Changes to a minibinder against a putative nucleic acid-binding protein

The target was a putative nucleic acid-binding protein from Actinomycetes.

Target sequence: MTIAVLDANVLIPNALCDLLLRLAEEDLLQPRWSPHIMEEMQRHLPSADPQALRRRVNAMNTAFEDAMVIGYDELIVQMTDHPKDRHVLAAAIRADADLIITCNLRDFPAESCDLHGIEVQHPDDFLLDLLEREPAAIHRVILQ

Starting binder sequence: MEKRKEKRKSLVKEIFEEFRPDPKAQLEELLEILENMLKKYPKSPNAHILEKIIEKLKEIYKKIK

A model of the two together, with the target as the first chain:
Amino acid sequence: MTIAVLDANVLIPNALCDLLLRLAEEDLLQPRWSPHIMEEMQRHLPSADPQALRRRVNAMNTAFEDAMVIGYDELIVQMTDHPKDRHVLAAAIRADADLIITCNLRDFPAESCDLHGIEVQHPDDFLLDLLEREPAAIHRVILQ
Amino acid sequence: MEKRKEKRKSLVKEIFEEFRPDPKAQLEELLEILENMLKKYPKSPNAHILEKIIEKLKEIYKKIK
């Protein structure tokens, strides 16, 4: 089962976030995120009530008790990917993740990630891979 | 296992329902995701499944005010 760090840009769009979390609920991925990722998600939803955003983060962490990654700050300085996203790669290493799911592949060059055995995929490509492996599950989750 | 699954299922539904700004807009977003997937891999052995899902969602979309 795939351990995947979810970058903030896949958590911000409501439909994409809901789809990924429902796939995780069906055990089609084990999601991971971090305090930096949650902070970035919240910054990009400024029109929402701050208390509502805190409730969303708390609800996500309650639903996925193993998802929050901590203890990666010292790894950040060792990363060679784009400086603004080094925390994502550091969190992935700390979590022993297989995959980073992000809309922004350019910030995670292969030479930065392959060294650590971590793949990076656009959510569309992740979903296409799932469709090939688990077509009935994808059908079920989307039409719920 | 059952306790964990039941807890996650309930809370994911609450996350979605509380923070969904507009059902029609969210369905438009989902359709865009699925149509982009089909565009990337139109010859997939499972493209027909994706096409059927898109058709059903478009029918649902027409019924939302």

All structures and effects on binding described here were computational predictions, not measurements.

Bearing Q26V and K40R, the binder was predicted to bind less strongly than the starting design. Gln26 had rested against the target's Asn14 and Ala15, whereas valine only grazed Ala15. Lys40 had formed salt bridges with the target's Asp124 and Asp125, and arginine kept only the latter. Either loss could have mattered, and neither change was kept.

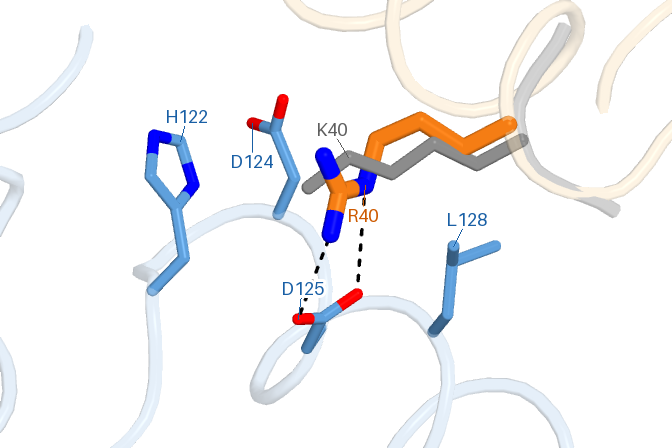
K40R near the target's Asp124, Asp125 and Leu128, with the old side chain in gray, the new one in orange and target residues in blue. Dashes in these pictures mark polar contacts in a single prediction; the discussion ignores those that don't recur across predictions.

Predicted affinity after I33M stood below that of the starting design. Ile33, in the binder's second helix, had lain across the target's Ala15 and Leu16, but methionine reached only Leu16. The binder's Gln26 also lost Ala15, suggesting that isoleucine's shape helped seat this stretch of helix.

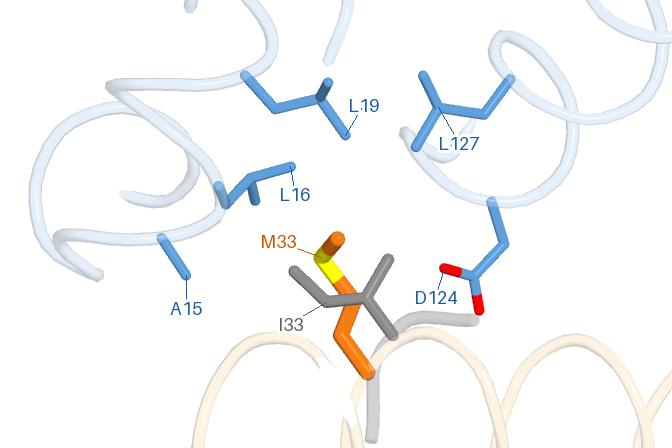
I33M beside the target's Ala15 and Leu16.

As for binding, the F19L mutant was computed to be essentially unchanged. Phe19, in the loop after the binder's first helix, had touched the target's Ala52 and Arg56. Leucine kept both and added Leu53, so an aliphatic side chain apparently served about as well as a ring. The design retained Phe19.

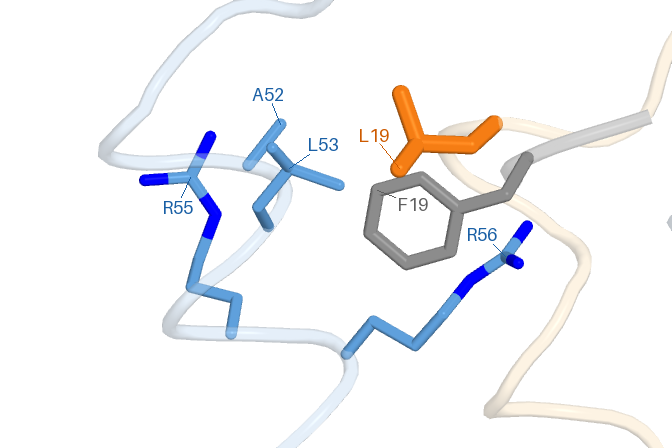
F19L with the target's Ala52, Leu53 and Arg56.

With R8K, affinity was expected to increase. Arg8, just before the first helix, had leaned on the target's Glu25 and paired with Asp27, while lysine merely brushed Glu25. Giving up a salt bridge hardly explained a gain, but the binder's Leu11 acquired a backbone hydrogen bond to Glu25, so the segment may have settled more favorably. This became the best design so far.

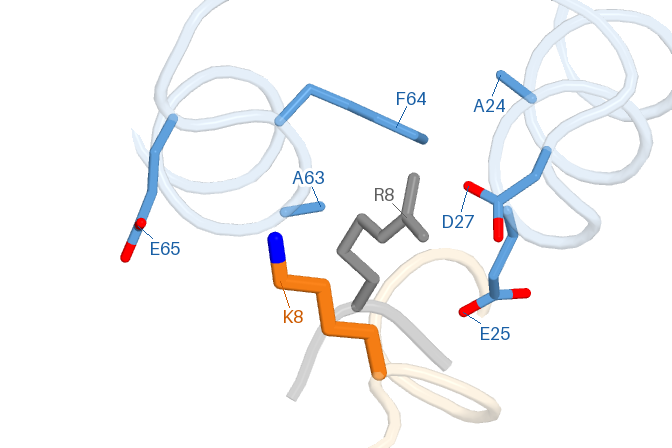
R8K near the target's Glu25 and Asp27.

The next mutant added I33L to that design and was classed by the prediction as reducing affinity. Like methionine, leucine held the target's Leu16 but let go of Ala15, and the binder's Gln26 slipped off Asn14 and Ala15. Both replacements were hydrophobic, so the site probably favored isoleucine's branch close to the backbone. Ile33 stayed.

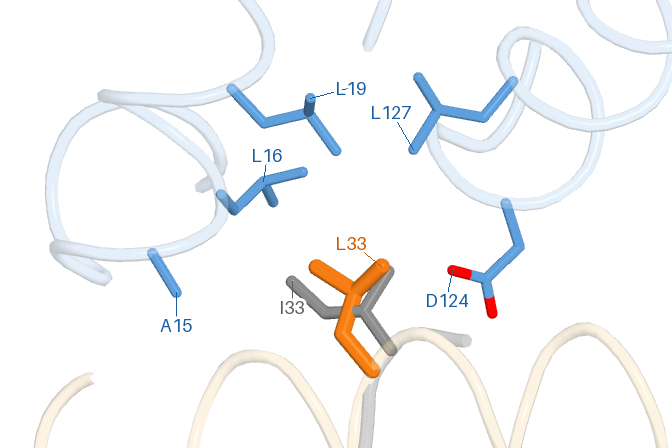
I33L beside the target's Ala15 and Leu16.

Upon N46P, the complex was predicted to form about as readily as with the best design so far. Asn46, in the loop before the third helix, had touched the target's Leu131 and hydrogen-bonded to its backbone. Proline could not donate that bond but nestled against Leu128, Leu131 and Glu132, which may have compensated. The change was not adopted.

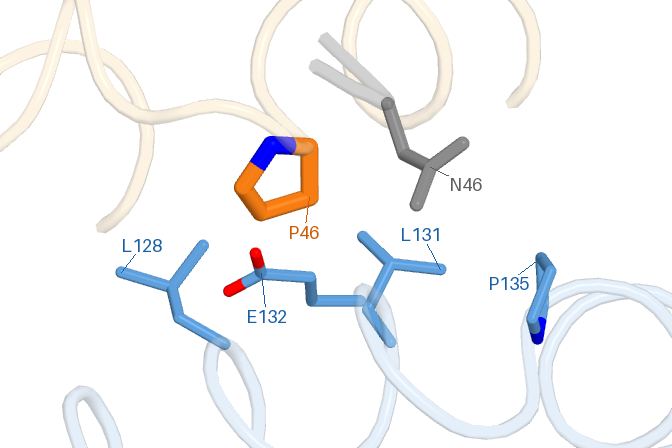
N46P with the target's Leu128, Leu131 and Glu132.

Carrying P21N and L57I, the binder was modelled as binding less strongly. Pro21, in the first connecting loop, had just reached the target's Asn14, and asparagine found no stable partner. In the third helix, isoleucine met the target's Leu143 as Leu57 had. The binder's Phe19 left Ala52 and Leu53, and its Arg20 approached the target's like-charged Arg22. Losing proline may have loosened the loop, though the changes could not be separated. Both were dropped.

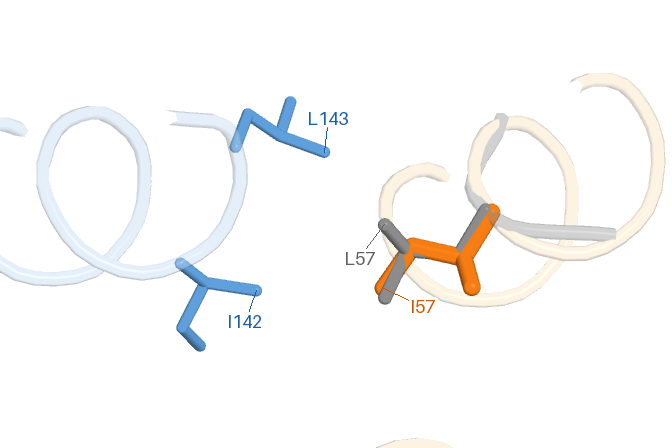
L57I next to the target's Ile142 and Leu143.

Computed affinity after I15Y fell below that of the best design so far. Ile15, in the first helix, had sat against the target's Ala59 and Met60. Tyrosine kept these, reached Leu21 and hydrogen-bonded to Arg56. However, the binder's Val12 lost Leu21, Phe16 lost Cys17, and Leu11 lost its bond to Glu25. The larger ring seemed to make its contacts at its neighbors' expense, and Ile15 remained.

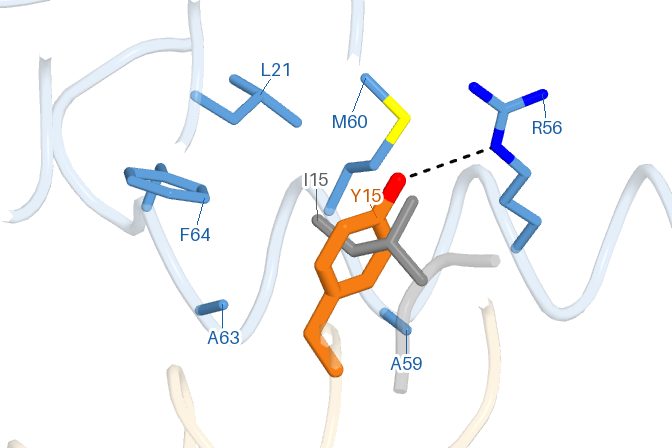
I15Y among the target's Leu21, Arg56, Ala59 and Met60.

In predicted binding, the K56L mutant was impaired. Lys56, in the third helix, had lain against the target's Leu143, and leucine did likewise. The only contact lost was between the binder's Leu50 and the target's Leu131, too indirect to explain the result securely. The change was discarded.

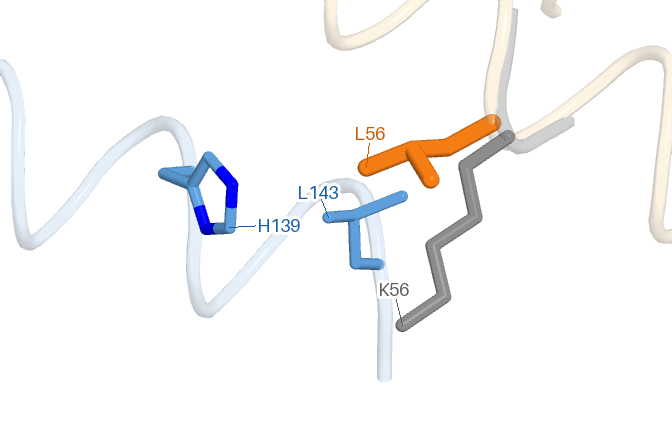
K56L near the target's His139 and Leu143.

With K56M, affinity was also expected to decrease. Methionine preserved the contact with the target's Leu143 and nothing else shifted, so the contacts gave no explanation. Lysine, which was retained, perhaps suited this spot by offering a hydrocarbon stem to Leu143 and a charged tip to water.

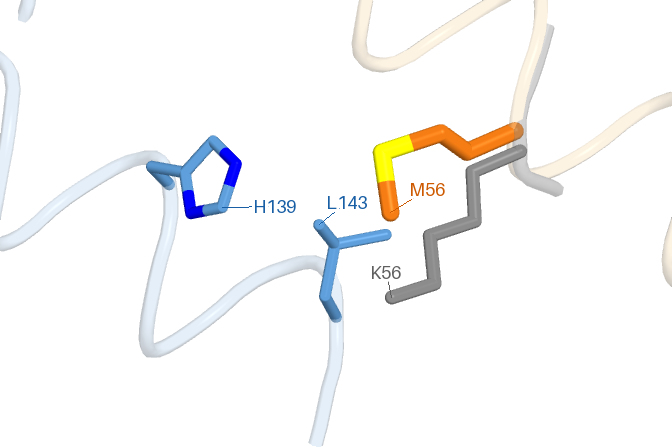
K56M near the target's His139 and Leu143.

The mutant combining K40E and Y41V was predicted to lower affinity. At the end of the second helix, glutamate replaced Lys40's salt bridge to the target's Asp125 with a negative charge close to both Asp124 and Asp125. Valine still touched the target's Leu128, as Tyr41 had. Repulsion was the likelier cause, although this pair could not prove it, and neither change went forward.

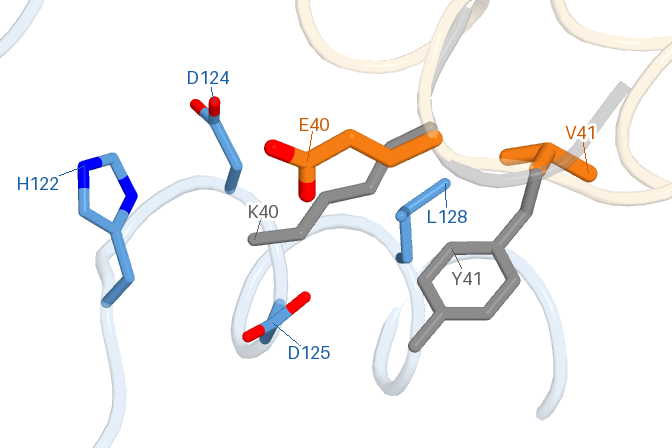
K40E and Y41V facing the target's Asp124, Asp125 and Leu128.

Upon Y41N, the modelled complex formed more readily. Asparagine, in the loop just past the second helix, maintained tyrosine's contact with the target's Leu128, and the binder's Lys40 now also rested against Asp124. The ring was evidently dispensable, and a small polar residue may have left the lysine more room. This mutant, carrying R8K and Y41N, became the best design so far.

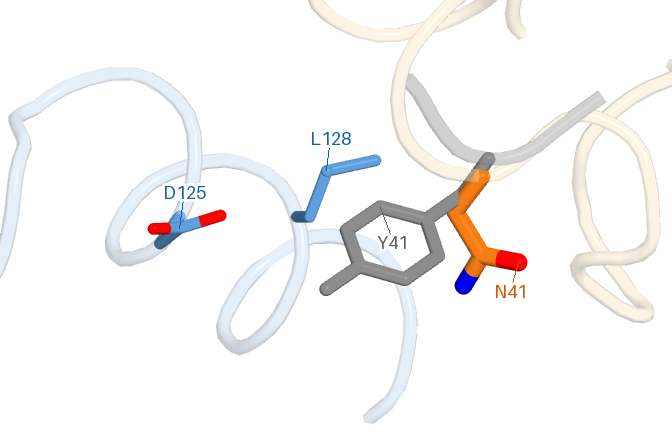
Y41N beside the target's Asp125 and Leu128.

Bearing K40R as its only new change, the binder was predicted to bind less strongly. Lys40 had stretched along the target's Asp124 and Leu128 to pair with Asp125. Arginine paired with Asp124 instead and gave up that close fit, while the binder's Gln26 came away from Asn14 and Ala15. Positive charge alone appeared insufficient, and the slimmer lysine stayed.

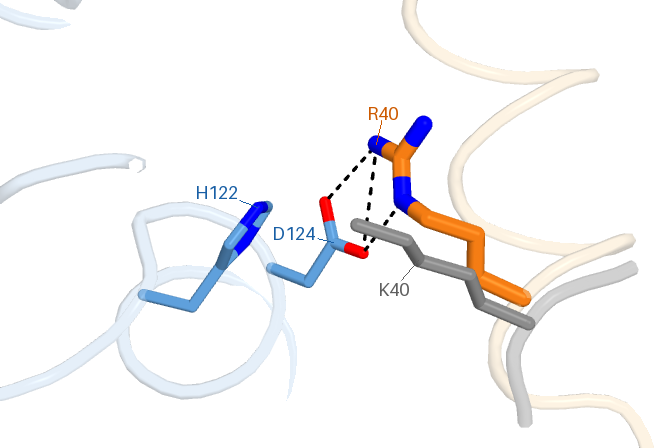
K40R near the target's His122 and Asp124, with the old binder laid onto the new pose.

Expected affinity after M37I was below that of the best design so far. In the second helix, isoleucine touched the same target residues as Met37, namely Asp124, Leu127 and Leu128. One turn along, however, the binder's Lys40 moved its salt bridge from Asp125 to Asp124 and left Leu128. The stiffer, branched side chain may have disturbed this shared patch, so methionine was kept.

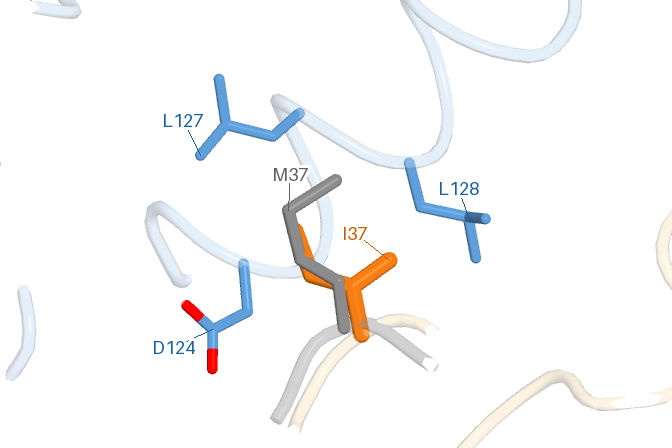
M37I against the target's Asp124, Leu127 and Leu128.

The mutant with L11A and V12Q was computed to bind less well. In the first helix, Val12 had fitted among the target's Leu21, Arg22, Glu25 and Phe64, and glutamine replaced all this with a hydrogen bond to Glu25. Alanine lay near the target's Ala59, Thr62 and Ala63 but lacked Leu11's backbone bond to Glu25. The binder's Phe16 also lost Cys17, Asp18 and Arg56. Together the changes probably unseated the helix, and both were set aside.

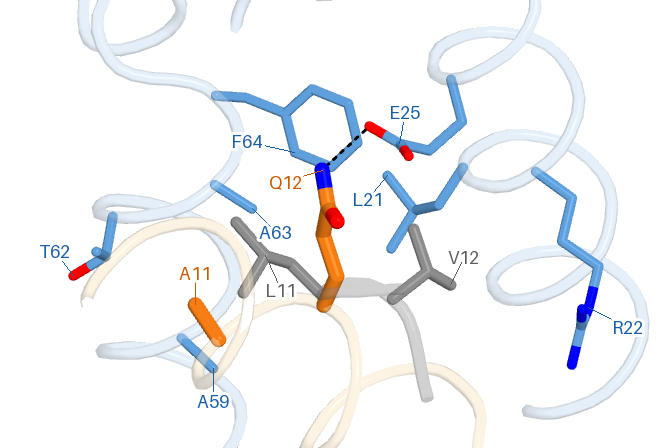
L11A and V12Q with the target's Leu21, Glu25, Ala63 and Phe64.

With L30F, affinity was expected to decrease sharply. Leu30, in the second helix, had only skimmed the target's Ala15, Leu19 and Ile142. Phenylalanine pressed against Ala15, and the binder's Gln26 traded Asn14 for a hydrogen bond to the target's Asp18. These modest shifts did not account for so large a drop, but the space may have been too tight for a ring. Leu30 was retained.

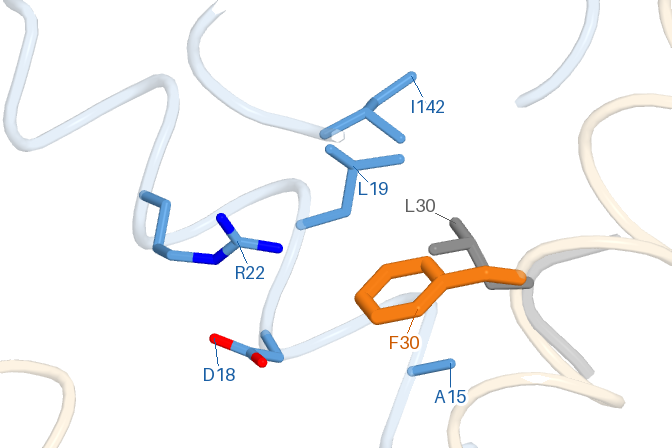
L30F among the target's Ala15, Leu19 and Ile142.

The mutant pairing Q26Y with K40Y was predicted to reduce affinity greatly. Tyr26 kept the target's Ala15 and hydrogen-bonded to its Asp18, but abandoned Asn14. Tyr40 made no lasting contact, forfeiting lysine's salt bridge to Asp125 and its fit against Asp124 and Leu128. That loss agreed with the other results at position 40, though Q26Y may have contributed. Neither was kept.

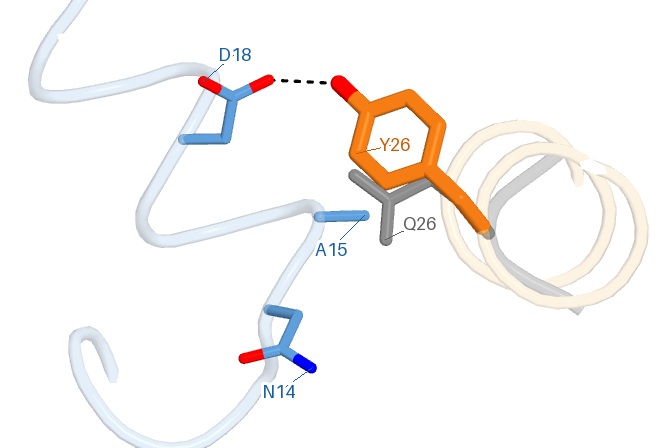
Q26Y with the target's Asn14, Ala15 and Asp18.

Upon L50Q, the complex was computed to form far less readily. Glutamine, in the third helix, still met the target's Leu131 as Leu50 had, but the binder's Ile53 lost Leu143. Burying a polar amide against leucine was probably costly and may also have weakened the binder's own core. Leu50 stayed.

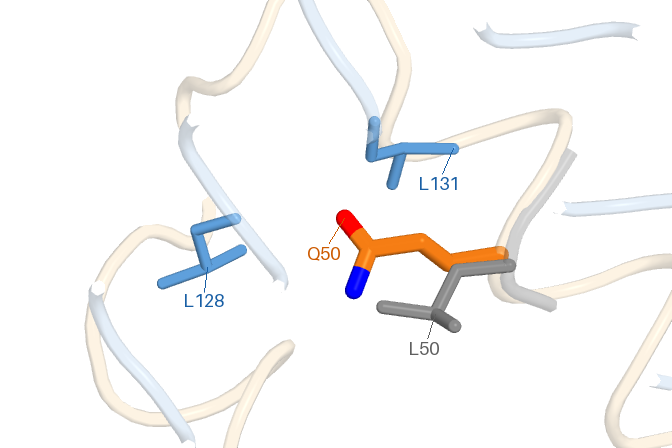
L50Q near the target's Leu128 and Leu131.

Bearing K9R and E18D, the binder was predicted to bind more strongly. Lys9, ahead of the first helix, had no consistent partner, and arginine only brushed the target's Glu25. Just after that helix, aspartate preserved Glu18's salt bridge to the target's Arg55 while resting against Ala52, and the binder's Phe19 gained Leu45. The shorter acid may have drawn the loop closer, but neither change could be credited alone. Both were carried forward.

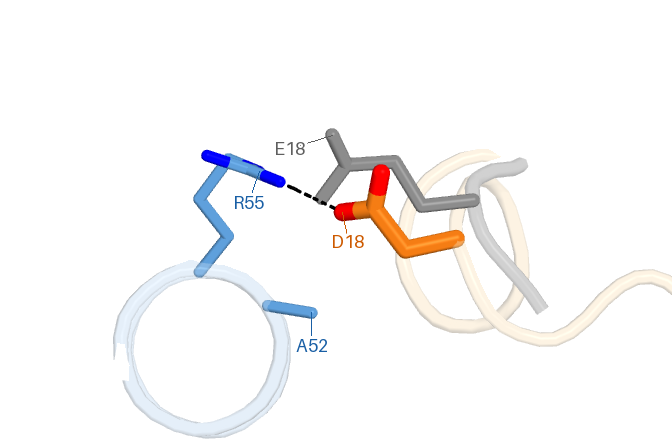
E18D beside the target's Ala52 and Arg55.

That mutant was the best design overall. It carried R8K, K9R, E18D and Y41N, had a confidently modelled interface, and was predicted to bind far better than the starting design.

Final binder sequence: MEKRKEKKRSLVKEIFEDFRPDPKAQLEELLEILENMLKKNPKSPNAHILEKIIEKLKEIYKKIK

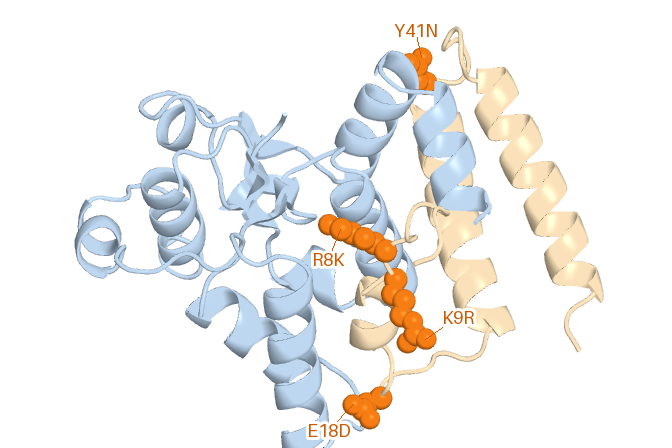
The whole final complex, with the target in pale blue, the binder in pale orange and side chains that differ from the start as orange spheres.

For this target, the predictions favored closely fitted hydrophobic side chains along all three binder helices. In the first, Leu11, Val12, Ile15 and Phe16 covered the surface around the target's Cys17, Leu21, Met60, Ala63 and Phe64, followed by phenylalanine or leucine at binder position 19 near Ala52 and Arg56. In the second, Ile33 suited the target's Ala15 and Leu16, and Met37 suited Leu127 and Leu128, with Gln26 lying against Asn14 and Ala15. In the third, Leu50 met the target's Leu131, while Ile53 and Leu57 lay against Leu143.

Around these, the predictions favored lysine at binder position 40 facing the target's Asp124 and Asp125, an acid at 18 facing Arg55, lysine at 8 and 56, and asparagine rather than tyrosine at 41. They argued against aromatic rings at 15 and 30, a polar residue at 50, and even conservative swaps at 33, 37 and 40. Polarity at 12 and negative charge at 40 also looked unfavorable, though each was tried only alongside another change. Every retained change lay in a loop, while every mutant that altered a helix was predicted to bind less well.